# Nanobody substitutions against a halobacterial TusA family sulfurtransferase

The target was a sulfurtransferase TusA family protein from Halobacteria.

Target sequence: MTDVFNPDVTIDSRGATCPGPMMDLIGKVKTLDPGTVVELQTSERNSTTDVPEWLEKAGHDLLEIEERDGHWNIYLEVN

Starting nanobody, numbered sequentially along the chain: EVQLVESGGGLVQAGGSLRLSCVASGIDVEDNVLAWYRQPPGNERDWVATIYGDYTKYADSVKGRFTVSRDNAKNTLYLQMNSLEPEDTATYYCWDYDNKIWGQGTLVTVSS

The predicted pose of the binder on its target:
């Protein structure tokens, strides 16, 4: 799957190392309205574990993790 | 005006423990993405730990030895440092990601 959802917001954190992608995601999501679909682009493998864990605790929905050549796109919906 | 003031640094022997404090004003520590960084003498500032709500994350070099926490009533961020090693010698800084504000730092010296 190349694109499951049409994101409302894209966060480009590619090239950032830990903790950059998580800080970018959390910092943006806390400003967004419920129903917003977010795409996080990250080159950090830890994001594929950390993001789902944080989303569950924070009450947001993980939609999809898409592996691309050289990075991941992680899709989520703000609740 | 946002301010972060670190304290609790000092001289400690290897294997010892120390707790750092970061007192915040102009923000609520509960609401912001906050972090500890450290700058060893003659080196660049390195990430140590991050906290937001129930989320915490640690650099590999400190995992299992350091614990970040907060006290919302005192509007204070803490860093508990155990099993200190000489390599932990640095000036430790509190960082508010939301406002991009640094504290002034507190020096920790770990002697062998």
């Amino acid at each position: 799957m190349t694109d499951v959802f049409n994101p409302d917001v894209t966060i480009d954190s590619r090239g950032a190392t830990c903790p950059g992608p998580m800080m970018d995601l959390i910092g943006k999501v806390k400003t967004l309205d419920p129903g917003t679909v977010v795409e996080l682009q990250t080159s950090e493998r830890n994001s594929t574990t950390d993001v789902p864990e944080w989303l569950e605790k924070a009450g947001h929905d993980l939609l999809e993790i898409e592996e691309r050549d050289g990075h991941w796109n992680i899709y989520l919906e703000v609740n | 005006e946002v301010q972060l003031v670190e304290s609790g640094g000092g001289l400690v022997q290897a294997g010892g423990s120390l707790r750092l404090s970061c007192v915040a004003s102009g923000i609520d520590v509960e609401d912001n993405v906050l972090a500890w960084y450290r700058q060893p003498p003659g080196n660049e500032r390195d990430w140590v730990a991050t906290i937001y709500g129930d989320y915490t994350k640690y650099a590999d070099s400190v995992k299992g030895r350091f614990t970040v926490s907060r006290d919302n009533a005192k509007n204070t961020l803490y860093l508990q440092m155990n099993s200190l090693e000489p390599e932990d010698t640095a000036t430790y800084y509190c960082w508010d990601y939301d406002n991009k504000i640094w504290g002034q730092g507190t020096l920790v010296t770990v002697s062998s």

All structures and binding outcomes here are computed predictions, and none was measured.

## CDR1 and the tyrosines of CDR2 and CDR3

The first mutant, V33F in CDR1, gave a predicted loss against the starting design. The valine had packed against the target's helical residues M23 and I26, whereas the phenylalanine mutant could not be placed reliably on the target. A rigid ring may have been too bulky for this spot.

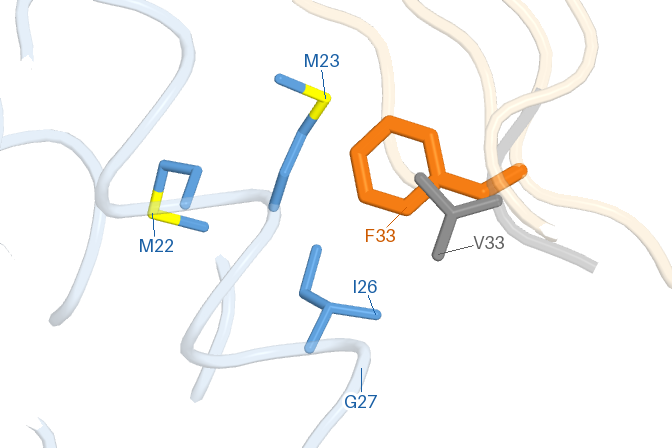
V33F near the target's M22, M23, I26 and G27, with the old side chain gray, the new one orange and target residues blue. Each close-up shows one of several predicted models, with close polar atoms joined by dashes; a bond that most other predictions lack is treated as absent in the text.

Y97V, in CDR3, was also a predicted loss. The tyrosine had rested on the target's M23 and hydrogen-bonded to its D24. No trustworthy binding geometry emerged with valine, which is much shorter and has no polar side-chain group to offer an aspartate.

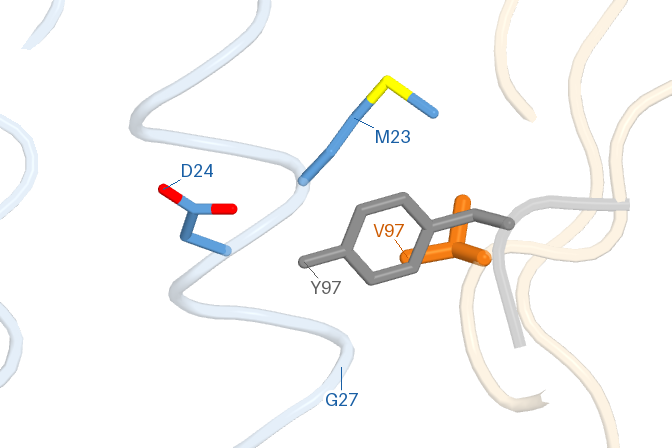
Y97V beside the target's M23, D24 and G27.

A predicted loss followed from N32W in CDR1. Asparagine and tryptophan both only grazed the target's K30, so the contacts did not explain it. The large ring might have been awkward for the loop itself.

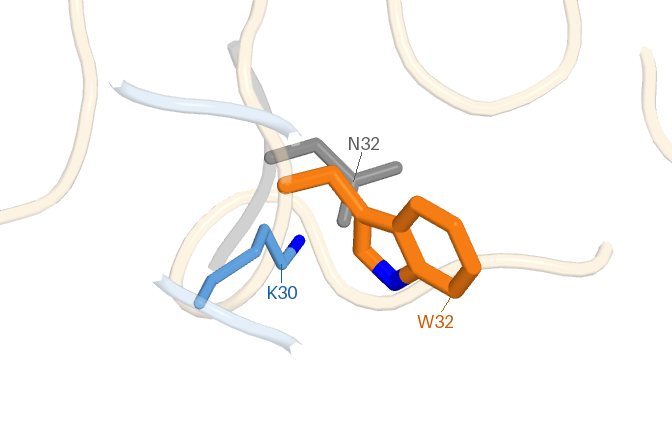
N32W with the target's K30.

In CDR2, Y52L produced a predicted loss. The tyrosine had lain against the target's I26 and K30, while the leucine mutant's position on the target was uncertain. A flat ring can cover both an isoleucine and the hydrocarbon stem of a lysine, which leucine probably did less well.

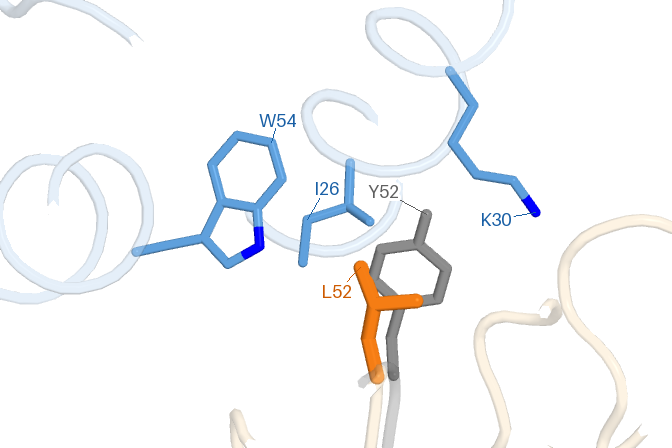
Y52L among the target's I26, K30 and W54.

V33W brought a large predicted loss. Valine's packing on the target's M23 and I26 again gave way to a complex that could not be modelled with confidence. Tryptophan is bigger than phenylalanine and fared worse, which suggested limited room here.

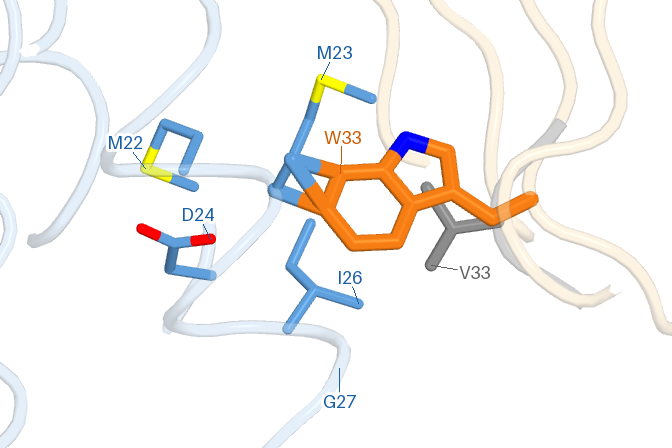
V33W facing the target's M22, M23, D24, I26 and G27.

Y55F, in CDR2, left predicted binding about the same. Phenylalanine sat against the target's M22, I26 and W54 just as tyrosine had, so the hydroxyl appeared dispensable on this hydrophobic patch. The starting sequence remained the best design so far.

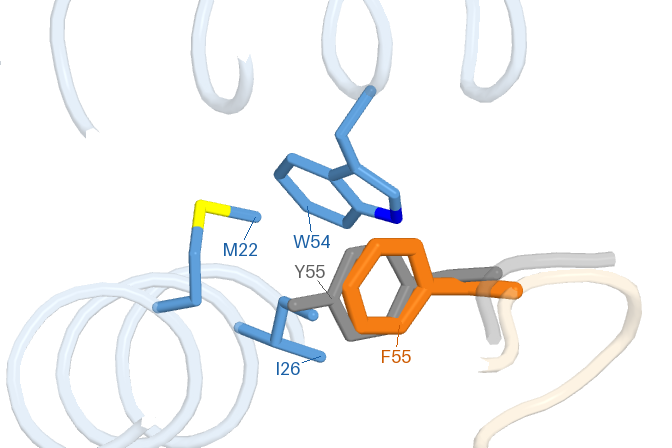
Y55F against the target's M22, I26 and W54.

## Around the target's M23

T50V, in CDR2, gave a predicted gain. Both residues packed on the target's M23, but valine has a methyl where threonine has a hydroxyl. That likely suited the methionine better, since covering a polar group costs energy unless it finds a partner. The binder's K57 also picked up packing against the target's D50. T50V was carried forward in the best design so far.

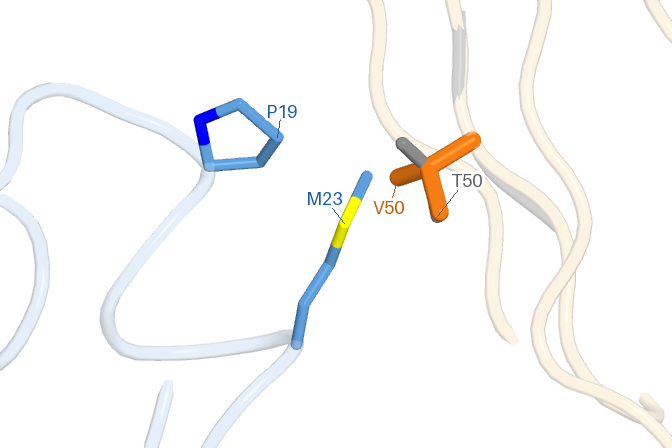
T50V near the target's P19 and M23.

On that background, Y97Q was a predicted loss. Glutamine kept both the packing on the target's M23 and the hydrogen bond to its D24. Elsewhere, the binder's V33 regained a contact with M23 that had lapsed in the T50V model, and its K57 stopped packing on the target's D50. With the local contacts preserved the cause was unclear, though a flexible amide may cover methionine less well than a broad ring.

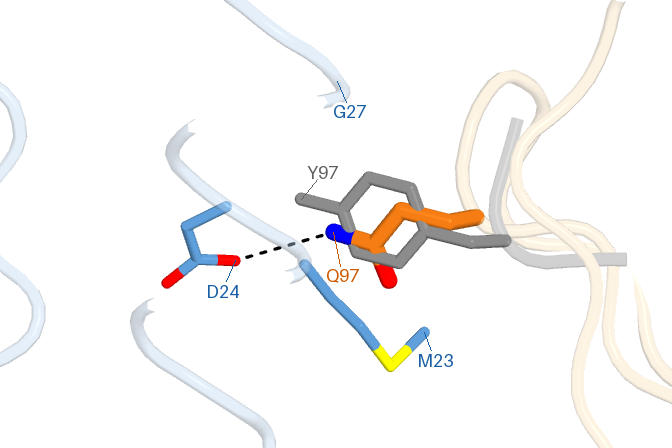
Y97Q beside the target's M23, D24 and G27.

A35Q, at the end of CDR1, came with a large predicted loss. Alanine had hardly reached the target's M23, and glutamine packed against it. The added contact may have crowded the site or pushed a polar amide into hydrophobic surroundings.

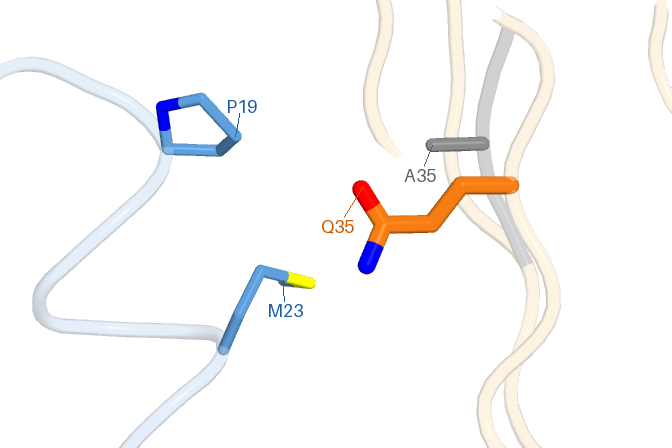
A35Q near the target's P19 and M23.

For V33I, the result was a predicted gain. In the best design so far, valine packed only on the target's I26, whereas isoleucine reached both I26 and M23. One extra carbon seemed to fill space that the aromatic rings had overfilled. The best design so far became T50V+V33I.

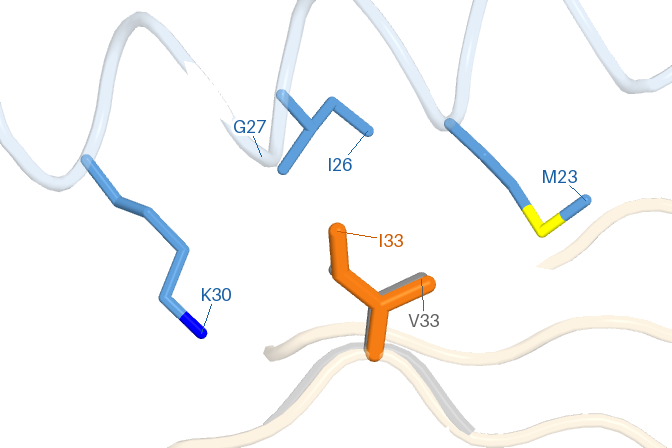
V33I facing the target's M23, I26, G27 and K30.

Y97H registered a predicted loss. Like tyrosine, histidine packed on the target's M23 and hydrogen-bonded to its D24, so no missing contact accounted for the result. Its smaller, more polar ring was perhaps a poorer partner for methionine.

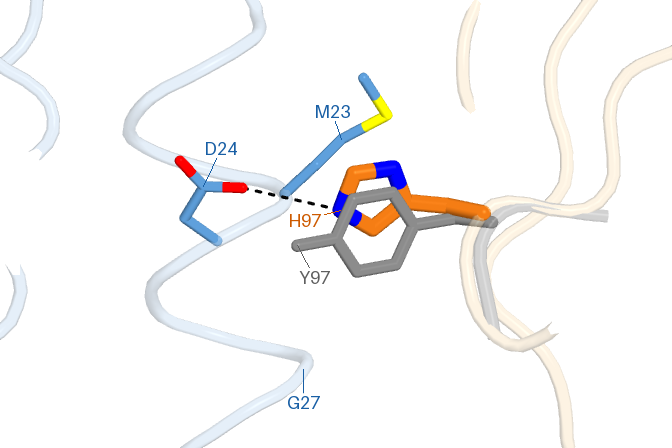
Y97H beside the target's M23, D24 and G27.

Y97Q, now made on T50V+V33I, was again a predicted loss. Glutamine once more reproduced tyrosine's contacts with the target's M23 and D24, this time with no changes elsewhere. Together with valine and histidine, it suggested that this position benefited from tyrosine's particular combination of reach, ring surface and hydroxyl.

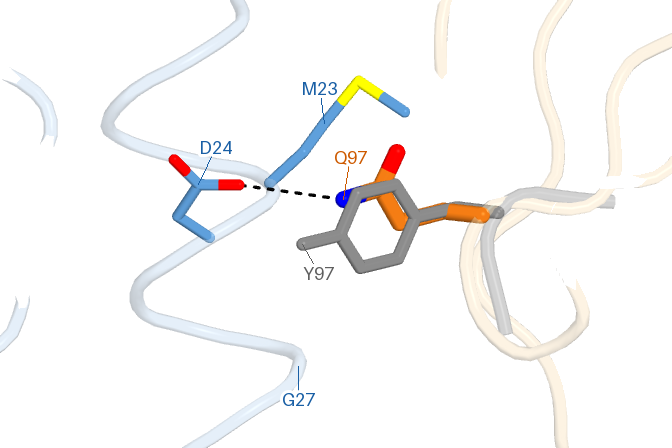
Y97Q in the T50V+V33I background, with the target's M23, D24 and G27.

## Near the target's K30 and D50

Predicted binding was essentially unchanged by N32Q. The longer amide skimmed the target's K30 as lightly as asparagine had, consistent with a position at the edge of the interface. The substitution was not kept.

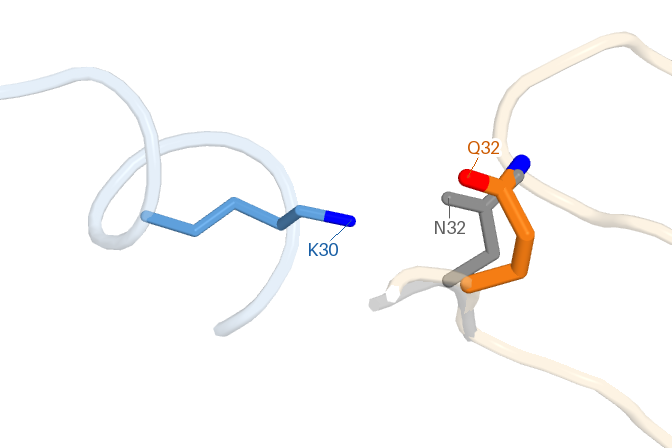
N32Q with the target's K30.

Y52Q led to a predicted loss. Glutamine still packed on the target's I26 but gave up tyrosine's contact with K30. Neither a hydrophobic nor a polar non-aromatic residue had matched tyrosine, which pointed to the ring as a likely way of spanning the two.

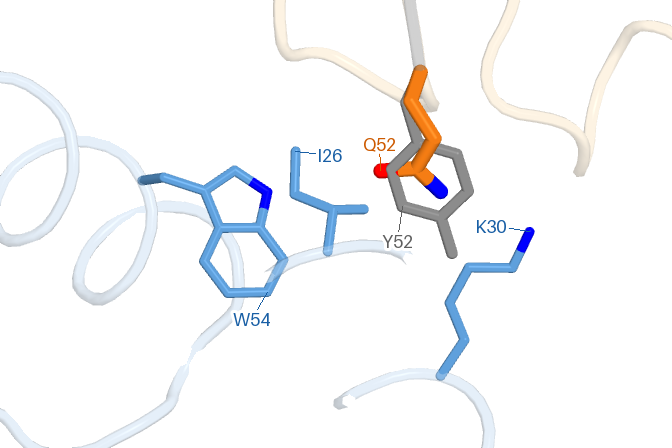
Y52Q among the target's I26, K30 and W54.

With the CDR2 substitution K57L came a predicted gain. The binder's lysine had packed on the target's C18 and D50 and formed a salt bridge with that aspartate. Leucine gave all of this up and settled against the target's M22. In addition, the binder's D54 gained a backbone hydrogen bond to the target's own K57, and the binder's Y55 packed on that same lysine.

Salt bridges near solvent often contribute little, because both charges are already well satisfied by water. Hydrophobic packing and a slightly reseated CDR2 may therefore have been worth more. The best design so far became T50V+V33I+K57L.

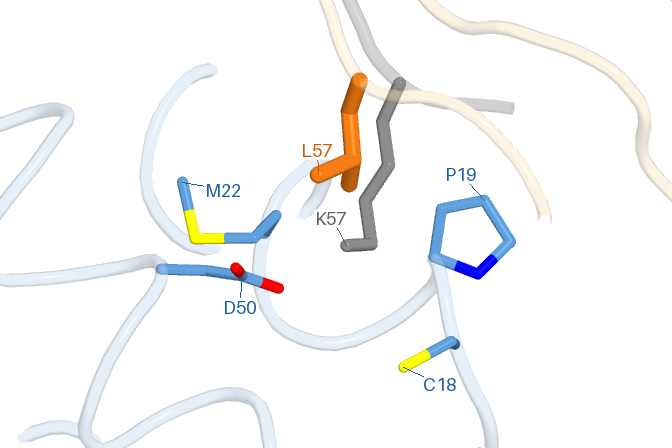
The binder's K57L near the target's C18, P19, M22 and D50.

N32D was neutral for predicted binding and was not kept. Despite its negative charge, aspartate stayed at the fringe of the target's K30, like asparagine, and formed no salt bridge. The contacts from the binder's D54 and Y55 to the target's K57 disappeared, hinting that they were not essential.

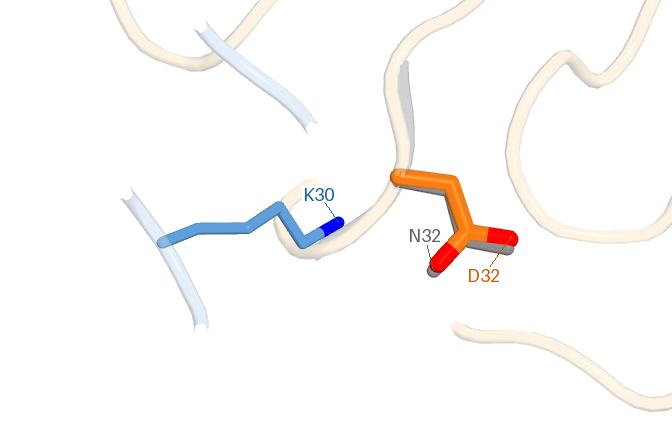
N32D with the target's K30.

## Binder position 55

Y55W made no appreciable difference to predicted binding, so tyrosine stayed. Tryptophan held on to the target's M22, I26 and W54 but not its K57, and the binder's L57 no longer packed on M22. The patch seemed to accept a larger ring without rewarding it.

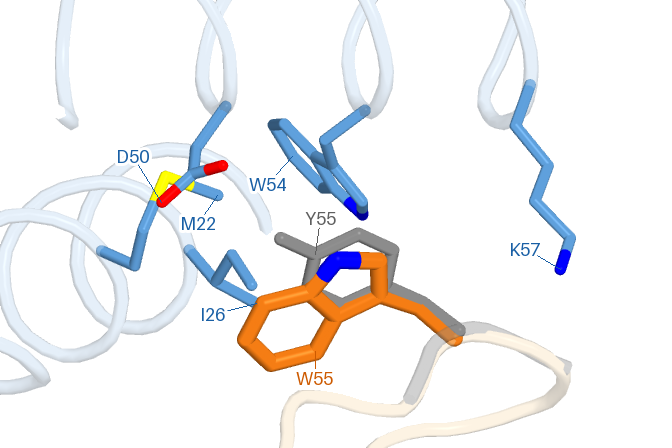
Y55W with the target's M22, I26, D50, W54 and K57.

Y55I caused a large predicted loss. Isoleucine retained the target's W54 and K57 but lost M22 and I26, and the backbone hydrogen bond from the binder's D54 to the target's K57 went too. Hydrophobicity alone appeared insufficient, probably because the short, branched side chain could not span the patch as a ring did.

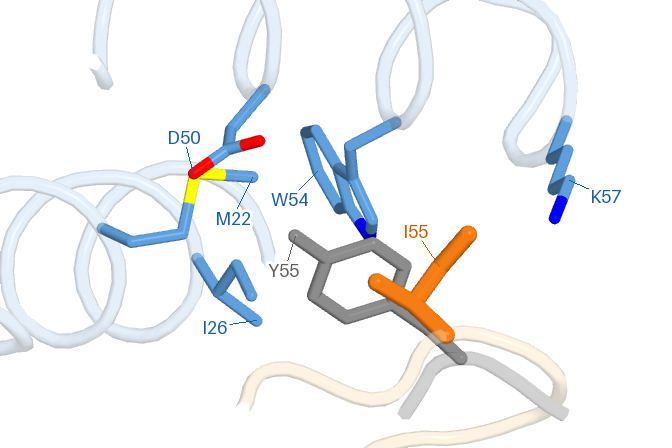
Y55I with the target's M22, I26, D50, W54 and K57.

The predicted loss was large for Y55A as well. Of tyrosine's four target partners, alanine only brushed W54. The binder's I33 also came off the target's M23, and the binder's D54 lost its backbone hydrogen bond. Removing the ring seemed to loosen the interface beyond its own site.

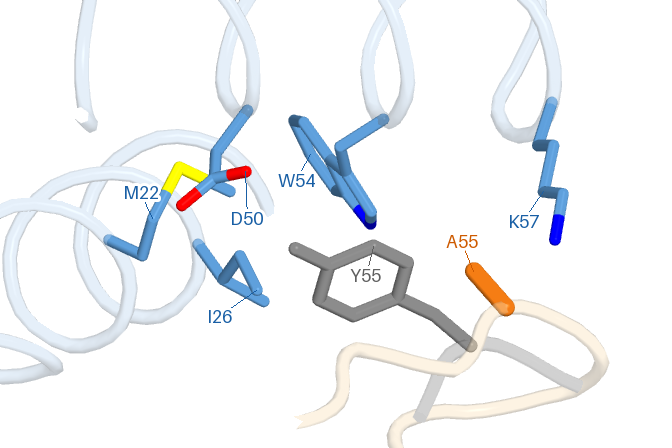
Y55A with the target's M22, I26, D50, W54 and K57.

## The whole interface

The best design overall was T50V+V33I+K57L, which showed a large predicted gain over the start and had a confidently modelled interface.

Final sequence: EVQLVESGGGLVQAGGSLRLSCVASGIDVEDNILAWYRQPPGNERDWVAVIYGDYTLYADSVKGRFTVSRDNAKNTLYLQMNSLEPEDTATYYCWDYDNKIWGQGTLVTVSS

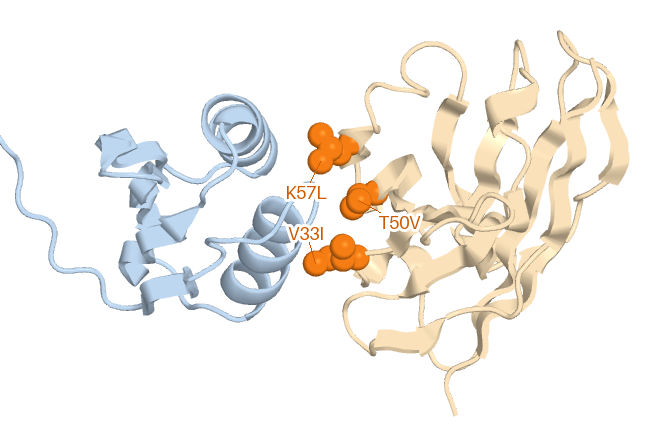
The final complex, with the target pale blue, the binder pale orange and the side chains that differ from the start as orange spheres.

The predictions favored close hydrophobic coverage of the target's M22, M23 and I26, using modest aliphatic side chains at three binder positions. These were isoleucine at 33 against M23 and I26, valine at 50 against P19 and M23, and leucine at 57 against M22, even at the price of a salt bridge.

They also favored three aromatic residues on the binder. Position 55 accepted tyrosine, phenylalanine or tryptophan over the target's M22, I26 and W54. Tyrosine was the best residue tried at 52, across the target's I26 and K30, and at 97, where it combined packing on M23 with a hydrogen bond to D24.

In the final model, the binder's W47 packed on the target's C18 and P19. The target's K30 made a backbone hydrogen bond with the binder's D31 and a salt bridge with its D98, and the target's K57 made a backbone hydrogen bond with the binder's D54. These four binder positions were never varied, so their side-chain needs remained untested.

The predictions argued against aromatic bulk at binder position 33, glutamine in place of the small A35, and non-aromatic replacements at 52 and 55. They also disfavored exchanging Y97, even for residues that kept its contacts, and placing tryptophan at 32, where small or medium polar side chains were interchangeable.